The target is Immunity protein 30 domain-containing protein from Eikenella, possibly a single domain of it: MKNVLEYNRILSKYRGDFDNYWYDYLVFNAIEIIDKFNDSEWEFLLNDLKNKKDELWYVAFIDTLSEIENFHNALASCILIFDKSSYEVQVSIIDTMNSILGTKKVTRDIMKKIKYIVVDFAPKSSIDSIVFHSLLSKLDHSK

The starting binder is a nanobody, numbered sequentially along its chain: QVQLQESGGGLVQAGGSLRLSCAASGNIANSLFMGWYRQAPGKEREFVAAIIGSVRTRYADSVKGRFTISRDNAKNTVYLQMNSLKPEDTAVYYCASGKYGYWGQGTQVTVSS

In silico complex, binder last:
């Protein structure tokens, strides 16, 4: 649990768009710590994600996920929180999953789960639509 | 190997515009975080703008409304469009990837009054 506590401590320092220290430094420290998680620590984090978190915590969390080694648990986290997330966080999740699927191969079952949770997403801008349809394209090639 | 290459700096009058480019290669070409930072003489490096993934942008307060970051993932290139330039924007501008320790050589931007 040492790494989970340290990870959450780092994420609690995120203050939003104006936080140069986050983008220069803390986000990479957070990634380094979560890449040390053992199975028990991941199990704890995934269970803890069932509880509601602050909006900034979700933004910081999603910022760390596209570059971690355990991309299966990154995707599991995205799947778990998508429906309860705000529009802005949902766009970040879609973008993160699109990035992971651009470089990583996953099972057909995971592809189906992702498609199921995002199927009704309604992008509010042309830019959001571009990233959403890029994700859908990757999910369709798995068929 | 060269992983980040900035271009597009130069001398410009106040109120003018420049577009900076950063070409990424190798292990960092698909990095989630790509950003621009700047360092004026005698000052510490400061954050300017970042793009997270394809759509999420972040800006320092001093440049909001004047600067726009974008990326072309097909070309592995990040851009910084700088409009309404001021003398205080004078600095060496650096491109950085999502992993610390990966920086370009920098490109000089000089804004004359």
């Amino acid at each position: 649990m040492k790494n989970v506590l340290e990870y959450n401590r780092i994420l609690s320092k995120y203050r939003g768009d104006f936080d140069n220290y986050w983008y220069d430094y803390l986000v990479f420290n957070a990634i380094e710590i979560i890449d040390k998680f053992n199975d028990s620590e991941w199990e704890f984090l995934l269970n803890d994600l069932k509880n509601k978190k602050d909006e900034l915590w979700y933004v910081a969390f999603i910022d760390t996920l596209s570059e971690i080694e355990n991309f299966h648990n990154a995707l599991a986290s995205c799947i778990l929180i998508f429906d309860k997330s705000s529009y802005e966080v949902q766009v970040s999740i879609i973008d993160t999953m699109n990035s992971i699927l651009g470089t990583k191969k996953v099972t057909r079952d995971i592809m189906k789960k992702i498609k199921y949770i995002v199927v009704d997403f309604a992008p509010k801008s042309s830019i959001d639509s571009i990233v959403f349809h890029s994700l859908l394209s990757k999910l369709d090639h798995s068929k | 190997q060269v992983q980040l290459q900035e271009s597009g700096g130069g001398l410009v009058q106040a109120g003018g515009s420049l577009r900076l480019s950063c070409a990424a290669s190798g292990n960092i070409a698909n990095s989630l975080f790509m950003g621009w930072y700047r360092q004026a003489p005698g000052k510490e490096r400061e954050f300017v703008a970042a793009i997270i993934g394809s759509v999420r942008t972040r800006y320092a307060d001093s440049v909001k409304g004047r600067f726009t970051i974008s990326r072309d993932n097909a070309k592995n290139t990040v851009y910084l469009q700088m409009n309404s330039l001021k003398p205080e924007d004078t600095a060496v501008y650096y491109c950085a990837s999502g992993k610390y320790g990966y920086w370009g050589q920098g490109t000089q931007v000089t804004v004359s009054s």

The site is a largely helical target surface, mixing acidic residues such as Asp63, Glu67 and Asp95 with hydrophobic ones such as Tyr23, Phe28 and Val131. Nothing here is measured: every structure is computed, and each effect is judged from the modelled interface. Each trial mutates the reference, the best design so far.

What do S31K and L32F in CDR1 do alongside G98I in CDR3?

Prediction: Affinity is predicted to rise sharply, and this becomes the reference. The pose shifts. Leu32 lay against target Asp63 and Glu67; Phe32 covers Ser66, Glu67 and Ser99, with a backbone hydrogen bond to Glu67. Ile98 packs against target Phe28, which glycine only grazed, while binder position 31 stays marginal. Larger hydrophobic side chains plausibly help, though no mutation can be credited alone.

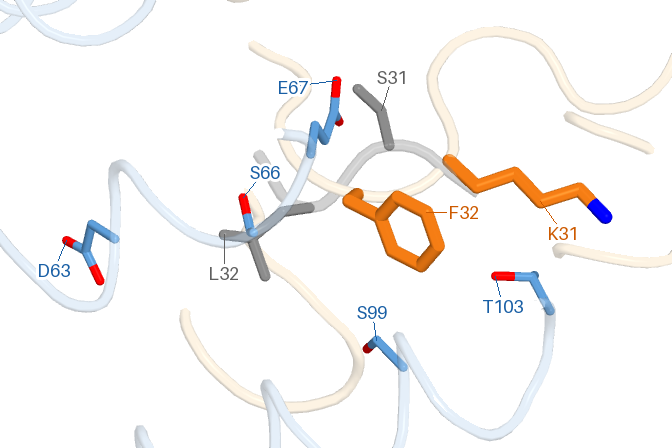
L32F and S31K near target Asp63, Ser66, Glu67 and Ser99, with old side chains gray, new ones orange and target residues blue. Only one of the repeated predictions is pictured each time, with dashes for its possible hydrogen bonds; the description keeps to bonds found in a majority of the models.

How does I52K in CDR2 fare?

Prediction: The variant ranks far worse. Ile52 rests against target Asp63, so lysine might seem a natural partner, but no reliable pose emerges. The spot may need a compact, nonpolar side chain.

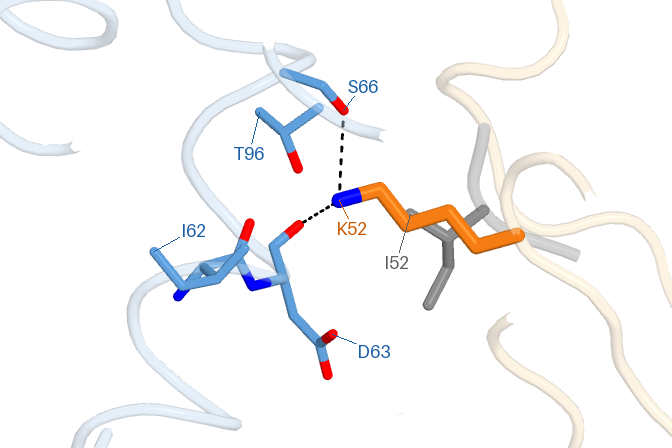
I52K beside target Ile62, Asp63, Ser66 and Thr96.

What comes of F32Y in CDR1?

Prediction: Predicted affinity is essentially unchanged, and the reference stays. Tyr32 still lies against target Glu67 but loses the backbone bond and the packing with Ser66 and Ser99. Those contacts may be individually dispensable.

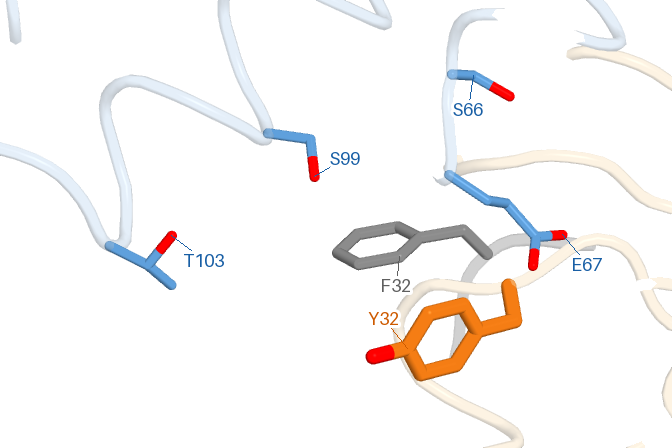
F32Y with target Ser66, Glu67 and Ser99.

And F32Y combined with F33L in CDR1 and I98M in CDR3?

Prediction: This is a poorer predicted binder. Phe33 packed against target Val27, Ile31 and Asp63, whereas the smaller Leu33 engages only Glu67. Met98 keeps target Phe28, but binder Val55 loses its backbone bond to Asp95. Since F32Y alone is neutral, suspicion falls on the other mutations, especially the lost ring at 33.

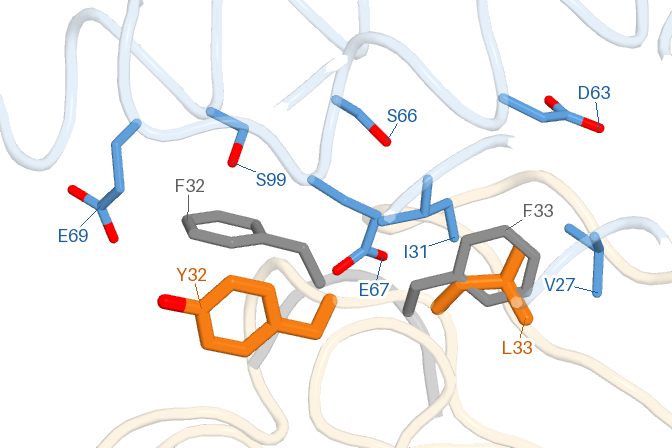
F32Y and F33L near target Val27, Ile31, Asp63 and Glu67.

What happens with I52Y in CDR2?

Prediction: Predicted affinity falls steeply. Replacing the isoleucine beside target Asp63 again leaves no dependable pose. Lysine and tyrosine are both longer and more polar, suggesting a tight space.

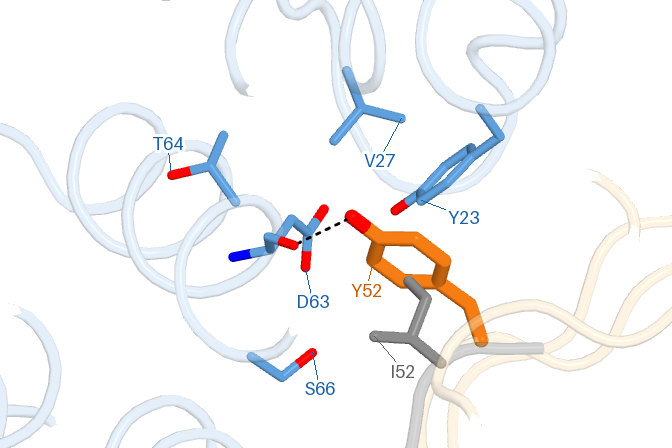
I52Y among target Tyr23, Val27, Asp63 and Ser66.

What about K31D in CDR1 with S54G and Y59W in CDR2?

Prediction: The combination ranks much worse. It cannot be placed with confidence. Binder Lys31 and Tyr59 only brushed the target, while Ser54 hydrogen-bonded to Asp95 through both backbone and side chain. Losing that hydroxyl, or adding negative charge near target Glu67, could be responsible.

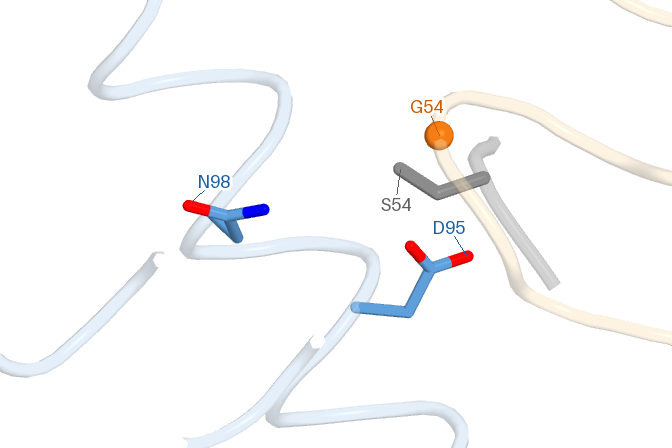
S54G next to target Asp95 and Asn98.

Where does R56K in CDR2 lead?

Prediction: The variant is predicted to bind more tightly and becomes the reference. Arg56 formed salt bridges with target Asp63 and Asp95 and a hydrogen bond to Thr96. Lys56 keeps the Asp63 bridge and bonds to Ser92. Its slimmer tip may let neighbours settle: binder Phe32 gains Asp95, Phe33 gains Tyr23 and Val55 gains Val91, although binder Arg58 loses its bridge to Asp63.

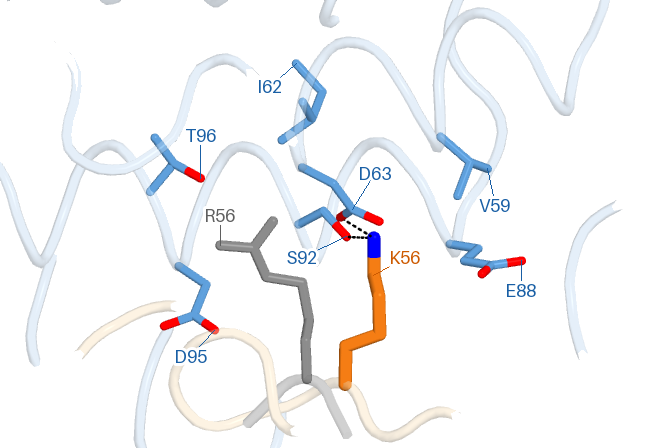
R56K with target Asp63, Ser92, Asp95 and Thr96.

What does G53R do in CDR2?

Prediction: It gives a far poorer predicted binder. Glycine hardly met target Asp95; arginine forms a salt bridge with it and hydrogen bonds to Ser66 and Thr96. However, the pose shifts and binder Phe32 loses Ser66, Asp95 and Ser99. The added bulk seems to disrupt more than it contributes.

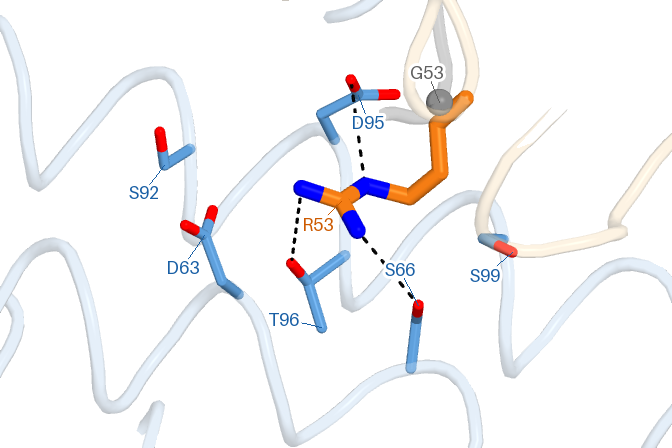
G53R near target Ser66, Asp95, Thr96 and Ser99.

How do S54F in CDR2 and I98Q and K99R in CDR3 work together?

Prediction: Predicted affinity falls. Phe54 keeps serine's backbone bond to target Asp95 and adds packing against Ile127, Ile130 and Val131. Gln98 retains Phe28 and bonds to the Asp24 backbone, while Arg99 preserves lysine's bridge to Asp35. Elsewhere, framework Tyr37 loses target Tyr23 and Phe28, a possible cost, but the contacts do not clearly explain the drop.

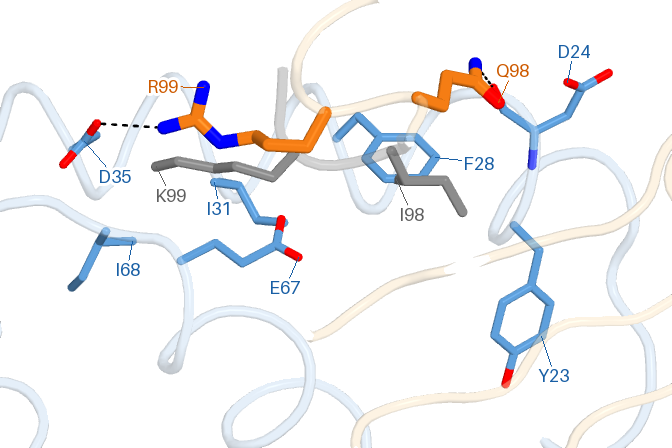
K99R and I98Q near target Asp24, Phe28, Asp35 and Glu67.

What follows from F32Y and F33Q in CDR1 plus R58Y in CDR2?

Prediction: The design ranks far below the reference. No credible pose is found. F33Q removes a ring from target Tyr23 and Val27, and R58Y removes the arginine that hydrogen-bonded to Tyr14 and paired with Glu88. Either loss could matter, given that F32Y was tolerated earlier.

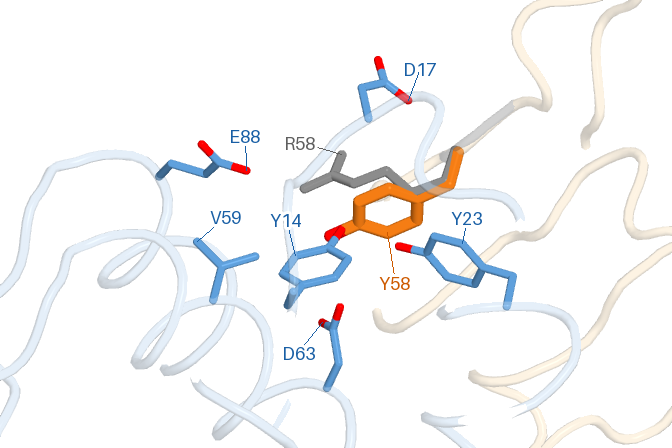
R58Y, with the designs superimposed, near target Tyr14, Asp17, Tyr23 and Glu88.

What is the effect of V55N in CDR2?

Prediction: The nanobody is predicted to bind far more weakly. Val55 nestled against target Val91 and Val131, its backbone bonded to Asp95. With asparagine the pose becomes uncertain, probably because a polar amide suits this hydrophobic patch poorly.

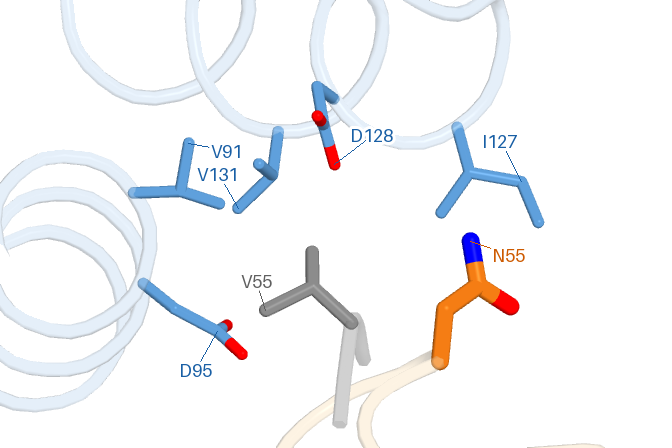
V55N, with the designs superimposed, near target Val91, Asp95, Ile127 and Val131.

What does G101N in CDR3 change?

Prediction: It yields a better predicted binder, which is carried forward as the reference. Glycine had no lasting target contact, whereas Asn101 lies against target Phe28. Covering more of that ring is the likely benefit.

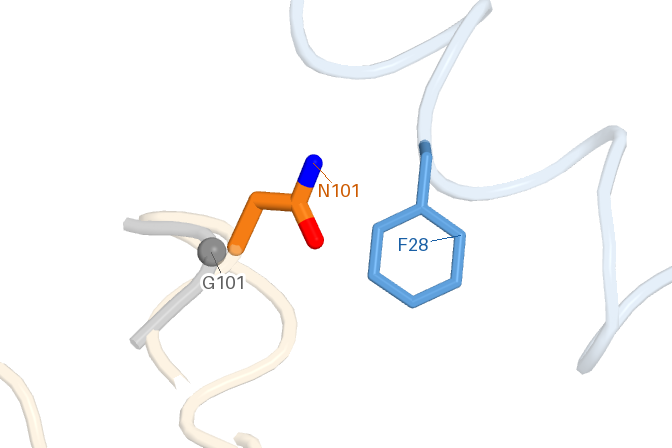
G101N beside target Phe28.

How do K56R and Y59K in CDR2 fare with K99Y in CDR3?

Prediction: Predicted affinity drops greatly. Arg56 keeps lysine's links to target Asp63 and Ser92, and binder position 59 still only skims Phe18. Tyr99 trades the salt bridge with target Asp35 for a hydrogen bond and adds packing against Ile31. The lost charge may hurt, but this trial also undoes the favorable R56K.

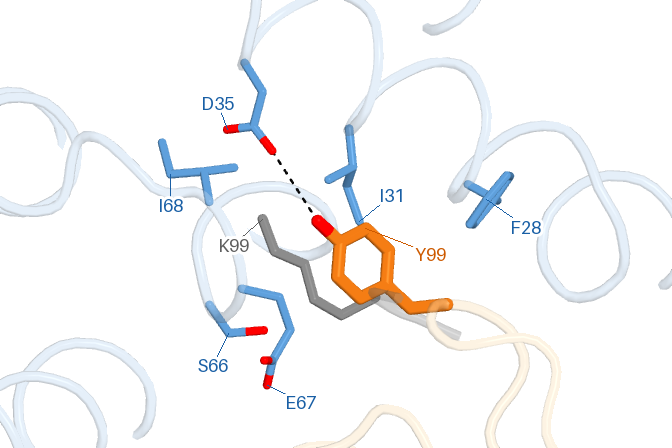
K99Y near target Ile31, Asp35 and Glu67.

What results from N30S in CDR1, K56D in CDR2 and Y100P in CDR3?

Prediction: This variant ranks much worse. It adopts a different pose. Asp56 meets target Ser134 and Lys138 instead of Asp63 and Ser92, Pro100 meets Asp17 where tyrosine met Glu67, and Ser30 loses asparagine's faint touch on Glu67. Repulsion from target Asp63 is a plausible cause, though the proline could also reshape CDR3.

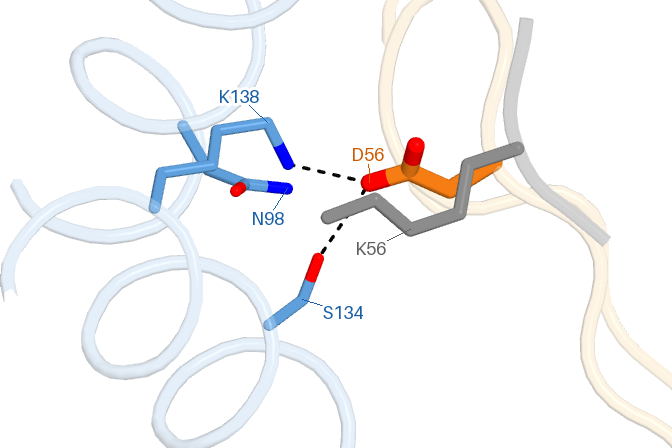
K56D, with the designs superimposed, near target Asn98, Ser134 and Lys138.

What does K56R in CDR2 do by itself?

Prediction: The result is a much poorer predicted binder. Arg56 bridges target Asp95 as well as Asp63 and bonds to Thr96, but binder Phe32, Phe33 and Val55 lose the packing they gained with lysine. An extra salt bridge apparently cannot compensate, and this mutation could explain much of the loss seen when it accompanied Y59K and K99Y.

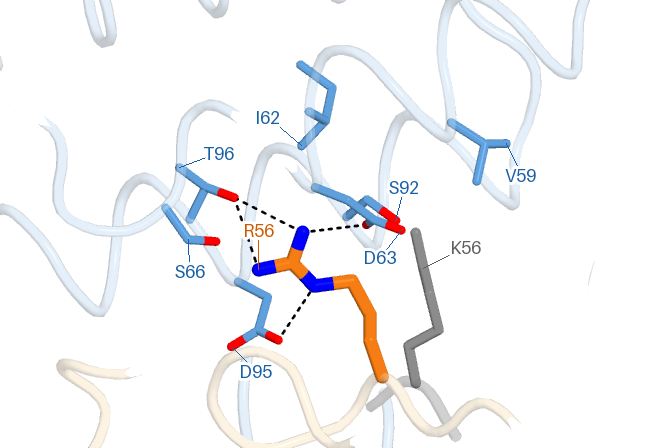
K56R among target Asp63, Ser92, Asp95 and Thr96.

The best design carries S31K, L32F, R56K, G98I and G101N, and ranks far better than the start, with a confidently modelled interface: QVQLQESGGGLVQAGGSLRLSCAASGNIANKFFMGWYRQAPGKEREFVAAIIGSVKTRYADSVKGRFTISRDNAKNTVYLQMNSLKPEDTAVYYCASIKYNYWGQGTQVTVSS

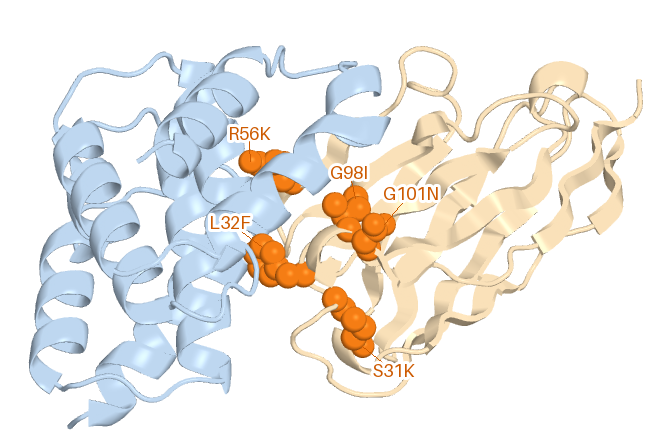
The whole final complex, with the target pale blue, the binder pale orange and side chains that differ from the start as orange spheres.

What does this target want from a binder?

The predictions favor hydrophobic packing interspersed with well-fitted positive charges. Single mutations support binder Lys56 against target Asp63, Ile52 beside that same aspartate, Val55 on the Val91 and Val131 patch, a tiny Gly53, and Asn101 against Phe28. At binder position 32, phenylalanine and tyrosine serve about equally near target Glu67.

Combined mutations suggest, less firmly, keeping binder Phe33 over target Tyr23 and Val27, Ile98 on Phe28, Ser54 at Asp95, Arg58 near Asp17 and Glu88, and Lys99 at Asp35. Framework Tyr37 and Phe47 add packing against target Tyr23.

The predictions disfavor long polar side chains at binder positions 52 and 53, an amide at 55, and arginine or probably an acid at 56. Even on this acidic surface, a new salt bridge can be a poor trade when neighbouring packing is lost.